# Substitutions in a nanobody directed at an ABC transporter substrate-binding protein

The target was an ABC transporter substrate-binding protein from a Gammaproteobacteria bacterium.

Target sequence: MATALESKALFLNDRESYFTAIEADLESFVDFTAVANVVMARYAADATPAQTQRFATILKTTLTRFYGASLVSYNGEELVFLPNPNPSDDPRADTVVSMELRGDINLQLRYQMFITDEDTWKLKNLSLAGINLGRQYYSQFSALMTEHDNDIDAVLDNWR

Starting nanobody sequence (both chains numbered sequentially): QVQLVESGGGLVQPGGSLRLSCAASGSEVPPFMMGWYRQAPGEQRESVASMSIFGNTDYADSVKGRFTISRDNAKNTVALQMNSLKPEDTAVYYCHAILFFLVHVKNYWGQGTQVTVSS

Predicted starting complex, target first:
């Protein structure tokens, strides 16, 4: 509660500092380079490392804005872990963490997690209510690639 | 505080049309999902139509082809155009929204608006 109250006050009085703190929180558990590669899918092989990092920065900025703005309105939830019915024998394998919001309507969340070279678990994709966000953003990326004659820089210039 | 405000219900004859509207106030971002549920007396609340922030739609089988959901993400509004209404569509219709931000998700409900289809 104190952290949420402090965050709301910062949002209202110093938005730059608020979003900087939100960005740091997101980077602690989201790998935006991995997200960029998920979103580009088959086009990832066509991107230079610089283009991939540029896209990762764009995605980070966008998510930071959405996540930070959403937290200002947040007032509680109950999420329940769902057991993995087919756990991998490899403790380092990519893992889908499933959770369910329990209430009047039950909603399933699925987090695609992986372990980085720094031995930290990070998020690279998620689904809510059966909607895979990576696939949705891939559809947007693919449409822009078609519109801009497969010019990745033009796609990034016109992203969102 | 996020609040959903509904309008557009009423009494209509079979074969008629109604348009329900709902606005989500108090949210800085568009809800991940907006839609409509309905509940007749003594029945469970059931999903009617939903649309994600990406435009993905889902409809109950009983309303496909007759109802159309639409959203305006800039205004945080959702609408349900209900055509070819039948007595079986009589229910209280509830606006529904899901706000989602990574590890935090929450459902929001409107107060309900009555739709009555009767001769």
């Amino acid at each position: 509660m104190a952290t949420a109250l402090e965050s709301k006050a910062l949002f209202l009085n110093d938005r730059e500092s608020y979003f900087t703190a939100i960005e740091a929180d997101l980077e602690s558990f989201v790998d935006f380079t991995a997200v960029a590669n998920v979103v580009m899918a088959r086009y990832a092989a066509d991107a230079t490392p610089a283009q991939t990092q540029r896209f990762a920065t764009i995605l980070k900025t966008t998510l930071t804005r959405f996540y930070g703005a959403s937290l200002v309105s947040y007032n509680g939830e109950e999420l329940v872990f769902l057991p993995n019915p087919n756990p991998s024998d490899d403790p380092r394998a990519d893992t889908v963490v499933s959770m369910e919001l329990r209430g009047d309507i039950n909603l399933q969340l699925r987090y695609q997690m992986f372990i980085t070279d720094e031995d930290t678990w990070k998020l690279k994709n998620l689904s809510l209510a059966g909607i895979n966000l990576g696939r949705q953003y891939y559809s947007q990326f693919s449409a822009l690639m078609t519109e801009h004659d497969n010019d990745i820089d033009a796609v990034l210039d016109n992203w969102r | 505080q996020v609040q959903l405000v509904e309008s557009g219900g009423g009494l209509v004859q079979p074969g008629g049309s109604l348009r329900l509207s709902c606005a989500a106030s108090g949210s800085e971002v568009p809800p991940f999902m907006m839609g409509w549920y309905r509940q007749a007396p003594g029945e469970q609340r059931e999903s009617v139509a939903s649309m994600s922030i990406f435009g993905n739609t889902d409809y109950a089988d009983s309303v496909k082809g007759r109802f159309t959901i639409s959203r305006d993400n800039a205004k945080n509004t959702v609408a349900l155009q209900m055509n070819s209404l039948k007595p079986e569509d009589t229910a209280v219709y509830y606006c529904h929204a899901i706000l989602f931000f990574l590890v935090h998700v929450k459902n929001y409900w409107g107060q309900g608006t009555q739709v009555t289809v009767s001769s």

All structures and binding effects described here were predicted by computation, and none was measured.

## F54M and K106R

The first variant changed two residues of the starting nanobody, which served as the template. F54, in CDR2, lay against target residues I131, L133, Q136 and Y137, while K106, in CDR3, touched the target's N75. Predicted affinity decreased sharply, and no reliable binding pose emerged. Methionine is hydrophobic but lacks a flat ring, and arginine keeps the positive charge in a bulkier group. Either substitution could have been responsible.

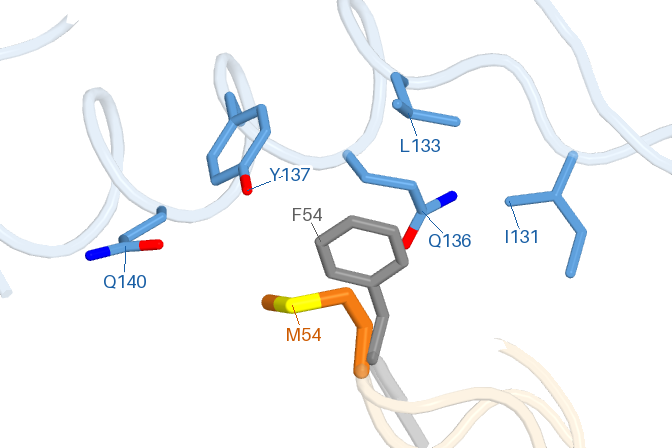
F54M near target I131, L133, Q136, Y137 and Q140, with the variant overlaid on the template's pose (old side chain gray, new one orange, target residues blue). The close-ups each come from a single predicted structure, whose polar contacts are dashed; only those that persist from model to model count as bonds in the text.

## F54N

Here F54 alone was replaced, exchanging the ring that covered target I131, L133, Q136 and Y137 for a small amide. The variant scored far below the template and could not be placed with confidence. Together with the methionine result, this suggested that the largely nonpolar patch needed a broad aromatic face.

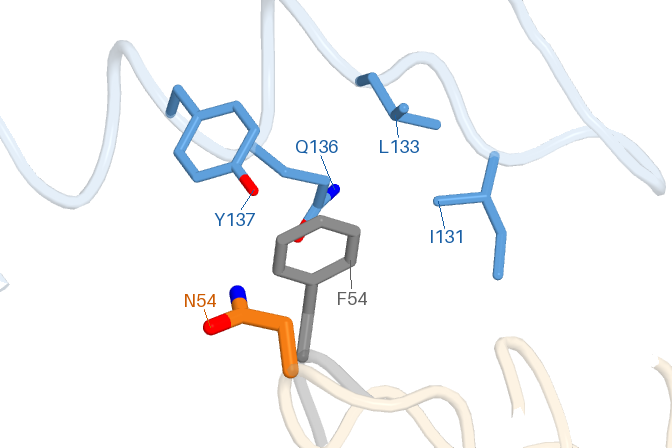
F54N overlaid on the template's pose, beside target I131, L133, Q136 and Y137.

## S52Y

S52, also in CDR2, only grazed the target's I131. With tyrosine there, the nanobody was much less likely to bind, by the model, and its pose was uncertain. A residue with little contact may still have little room, and the ring probably crowded the interface or its own loop.

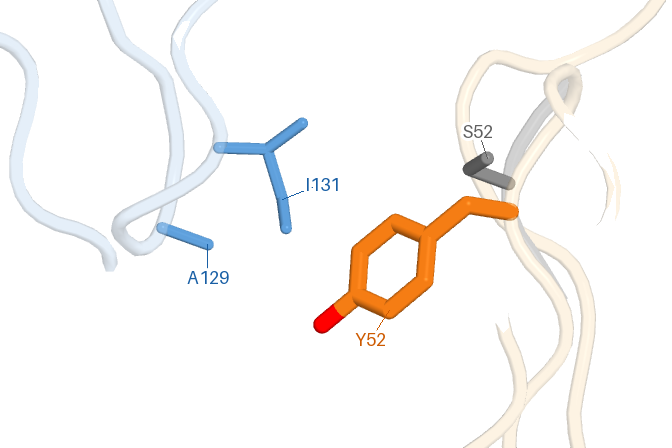
S52Y with target A129 and I131.

## F32P and V103S

F32, in CDR1, rested on the target's L128, I131 and L133. V103, in CDR3, brushed target Y67, L79 and Y111. The modelled interaction became far weaker when both were replaced, and no dependable pose remained. Proline removed an aromatic ring from a hydrophobic cluster and restricted the backbone, while serine gave up nonpolar bulk. Their effects could not be separated.

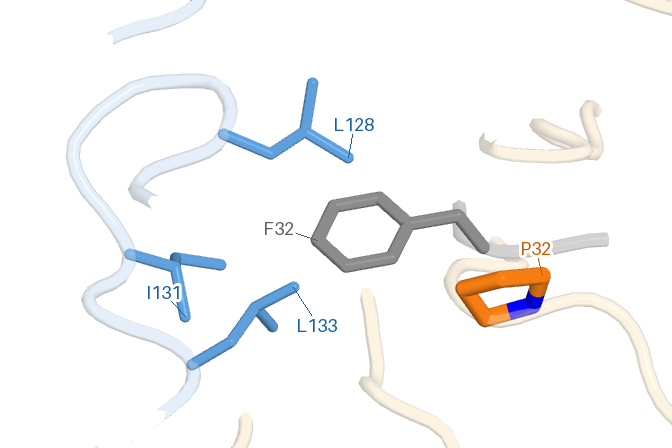
F32P beside target L128, I131 and L133.

## F100L

The ring of CDR3 residue F100 sat among the target's L109, L126 and L128. Substituting leucine caused a large decrease in predicted affinity and left the complex poorly defined. Hydrophobicity alone was apparently insufficient: the smaller, branched side chain may have filled the space less completely.

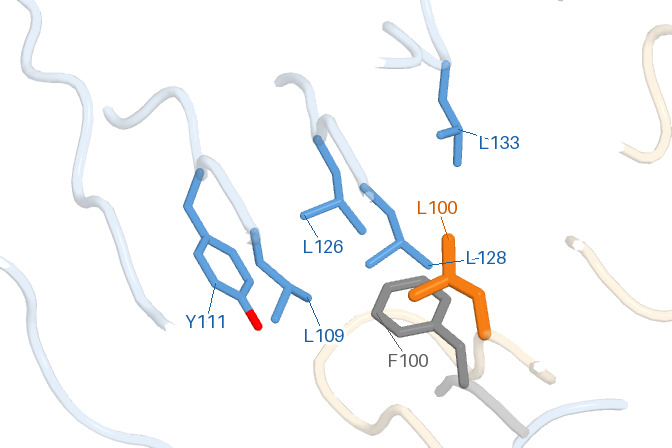
F100L among target L109, Y111, L126, L128 and L133.

## F100K

The next variant put lysine in place of the same ring, which contacted target L109, L126 and L128. It too scored far below the template, with no convincing pose. Like leucine, lysine lacked the shape of phenylalanine, and it probably carried the added cost of burying a charge among leucines.

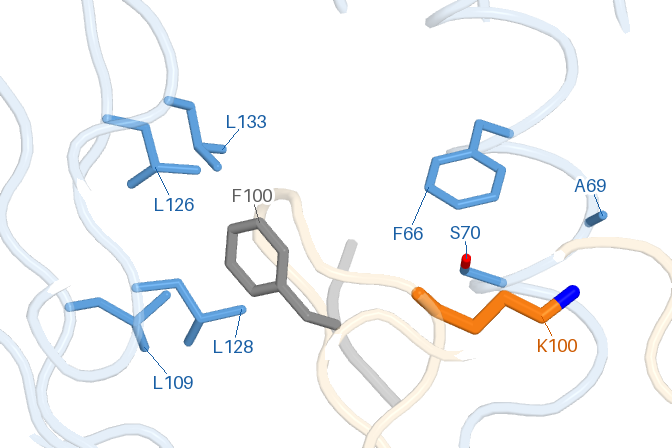
F100K with target F66, A69, S70, L109, L126, L128 and L133.

## S52L

Leucine was then tried in place of the nanobody's S52, at its marginal contact with target I131. The modelled interaction was much weaker, and the model settled on no clear pose. An aromatic and an aliphatic replacement had fared alike, suggesting that this position needed a small residue or the serine hydroxyl itself.

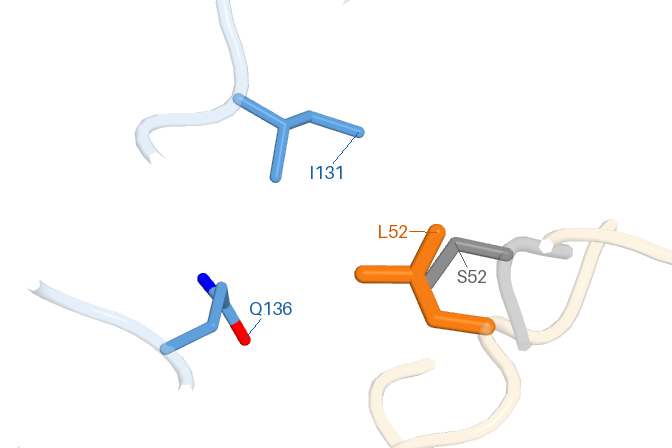
S52L near target I131 and Q136.

## L102W

L102, in CDR3, nestled against the target's F29, L63 and Y67, and its backbone formed a hydrogen bond with target Y111. The tryptophan variant scored below the template, though by less than the preceding variants. Its pose was also unreliable. The indole suited the nonpolar surroundings chemically but may have been too large to fit while preserving the backbone bond.

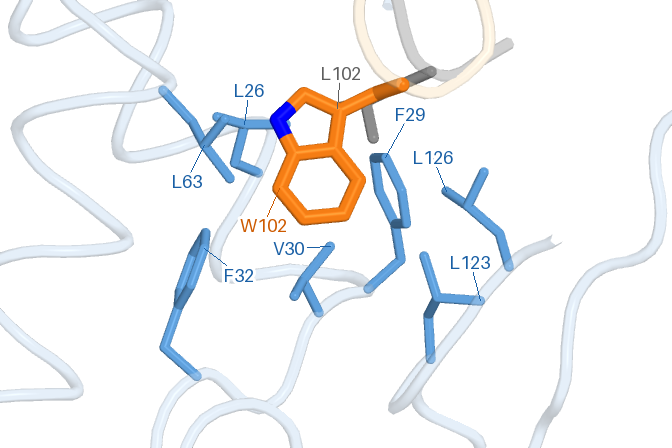
L102W with target L26, F29, V30, F32, L63, L123 and L126.

## F101Q

The neighbouring CDR3 residue, F101, lay against target Y67, S70 and Y74. Glutamine made the nanobody far less likely to bind, by the model, and gave no trustworthy pose. A polar amide was probably a poor replacement for a nonpolar surface next to the target's aromatic rings.

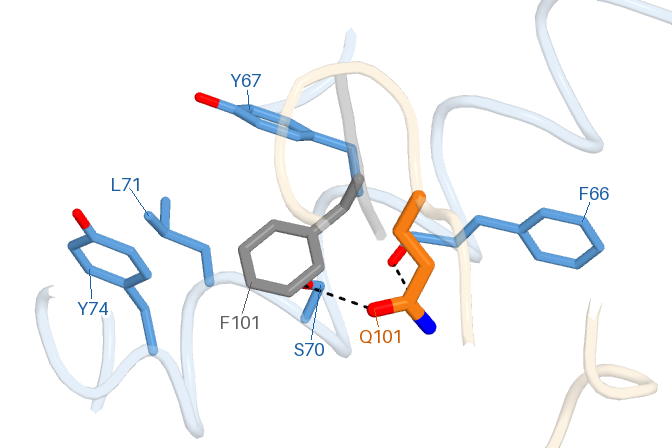
F101Q beside target F66, Y67, S70, L71 and Y74.

## F101Y

This substitution added only a hydroxyl to the F101 ring that touched target Y67, S70 and Y74. Predicted affinity decreased steeply, and the pose was again unresolved. Keeping the ring was therefore not enough. The hydroxyl may have lacked either space or a hydrogen-bonding partner.

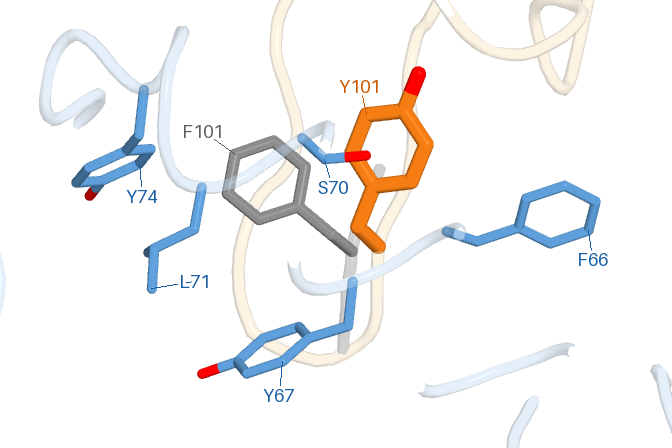
F101Y beside target F66, Y67, S70, L71 and Y74.

## G26L

G26, in CDR1, had no persistent contact with the target. The leucine variant scored about level with the template, which was retained. The new side chain also stayed clear of the target, which probably explained why its added bulk mattered so little.

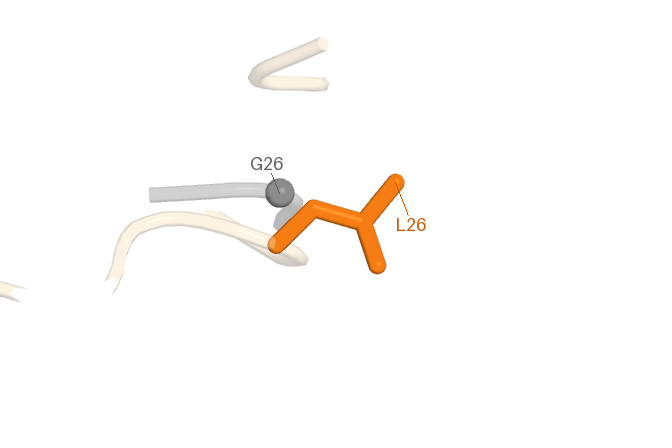
G26L, with no target residue close enough to be drawn.

## F101H and K106I

Two CDR3 residues were changed together: F101, which contacted target Y67, S70 and Y74, and K106, which touched target N75. The modelled interaction weakened greatly, and no pose was well supported. A polar imidazole at 101 fitted the pattern set by glutamine and tyrosine, but the loss of lysine could also have contributed.

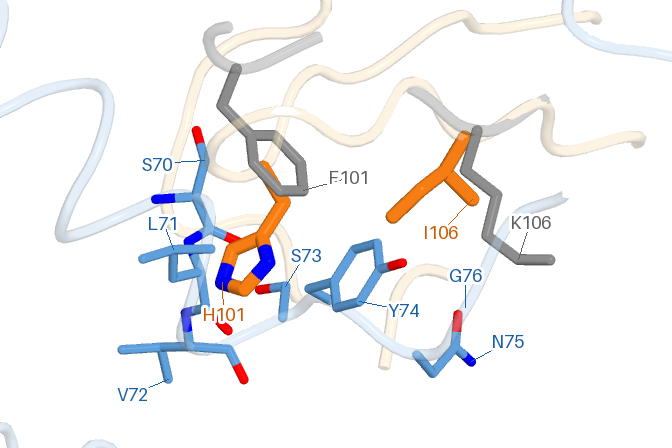
F101H and K106I overlaid on the template's pose, with target S70, L71, V72, S73, Y74, N75 and G76.

## Y108E

Y108, at the end of CDR3, made only glancing contact with the target's S73. With glutamate in its place, predicted affinity increased, and this variant became the template. E108 formed no lasting contact with the target, and the nanobody's L102 lost its contact with target L63. These changes did not explain the gain, although removing the ring may have let the loop settle differently.

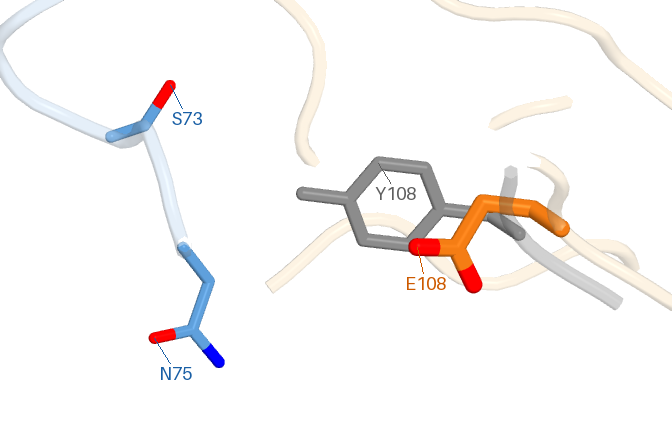
Y108E near target S73 and N75.

## V103T

In the new template, the nanobody's V103 lay against target Y111. Replacing it with threonine strengthened the modelled interaction, so the variant, carrying Y108E and V103T, became the template.

T103 kept the Y111 contact while other contacts shifted. The nanobody's H104 gave up its packing and hydrogen bond with target Y67, instead touching target S70 and hydrogen-bonding to its backbone. Nanobody N56 gained contact with target I131, and nanobody H96 lost contact with target I105. Threonine retains the branched shape of valine, which serine in the earlier double variant did not, and its hydroxyl may have encouraged the rearrangement.

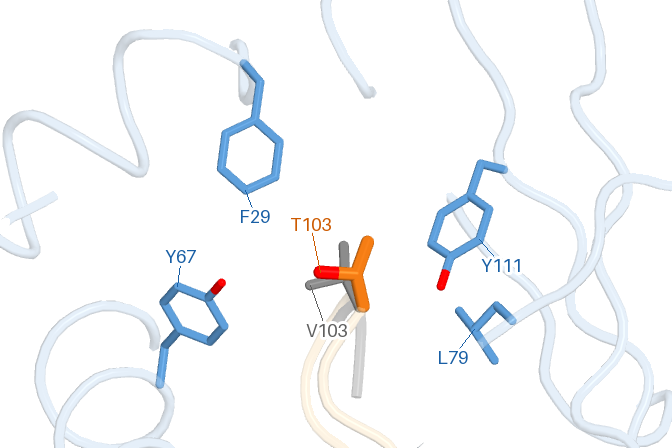
V103T with target F29, Y67, L79 and Y111.

## F101V and E108I

In this template, the nanobody's F101 touched target L63, F66 and Y67, while E108 had no stable target contact. The double variant scored above the template, and both substitutions were kept.

V101 lay against target F66, Y67 and S70, whereas I108 remained out of steady contact. The nanobody's F100 gained contact with target L133 but lost a backbone hydrogen bond to target Y74. Nanobody H104 exchanged its bond to the backbone of target S70 for bonds to that residue's side chain and the backbone of target G76, and moved off target N75. Unlike glutamine, tyrosine and histidine, valine kept position 101 wholly nonpolar, which may explain why it was accommodated. However, the template had changed since those variants, and neither substitution was tested alone.

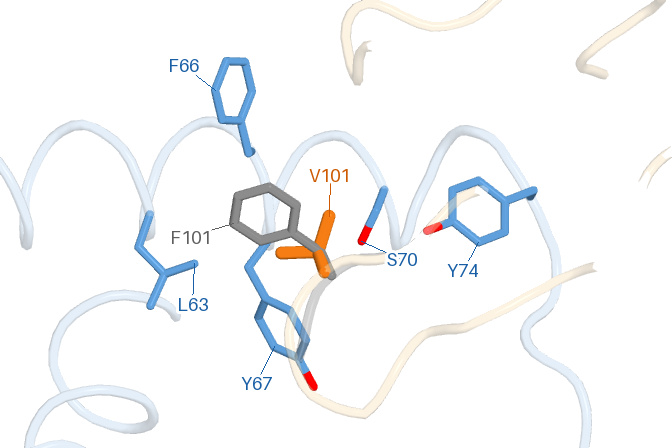
F101V with target L63, F66, Y67, S70 and Y74.

## The resulting design

The last variant was the best overall. It differed from the starting nanobody by F101V, V103T and Y108I, scored far above it, and had a confidently predicted interface.

Final sequence: QVQLVESGGGLVQPGGSLRLSCAASGSEVPPFMMGWYRQAPGEQRESVASMSIFGNTDYADSVKGRFTISRDNAKNTVALQMNSLKPEDTAVYYCHAILFVLTHVKNIWGQGTQVTVSS

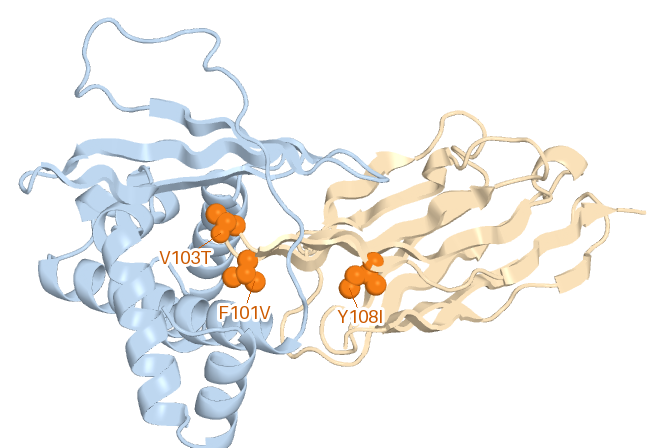
The final complex, with the target pale blue, the nanobody pale orange and the side chains that differ from the start shown as orange spheres.

## What the predictions favored

The predictions favored a hydrophobic core with closely fitted side chains. Phenylalanines at nanobody positions 32, 54 and 100 covered the target surface formed by L109, L126, L128, I131, L133 and Y137, with direct support for keeping F54 and F100. Leucine was preferred to tryptophan at 102, beside target F29 and Y67. Position 101 appeared to need a nonpolar side chain, though not necessarily a ring. Threonine suited 103, against target Y111, and serine suited 52.

Polar contacts bordered this core in the final model. Nanobody H104 hydrogen-bonded to target S70, Y74 and G76, and nanobody K106 formed a salt bridge with target E77, although neither residue was varied alone. Position 108 needed no steady target contact, and glutamate scored above tyrosine there.

The predictions argued against enlarging residues 52 or 102, removing the rings at 54 or 100, and placing polar groups at 101.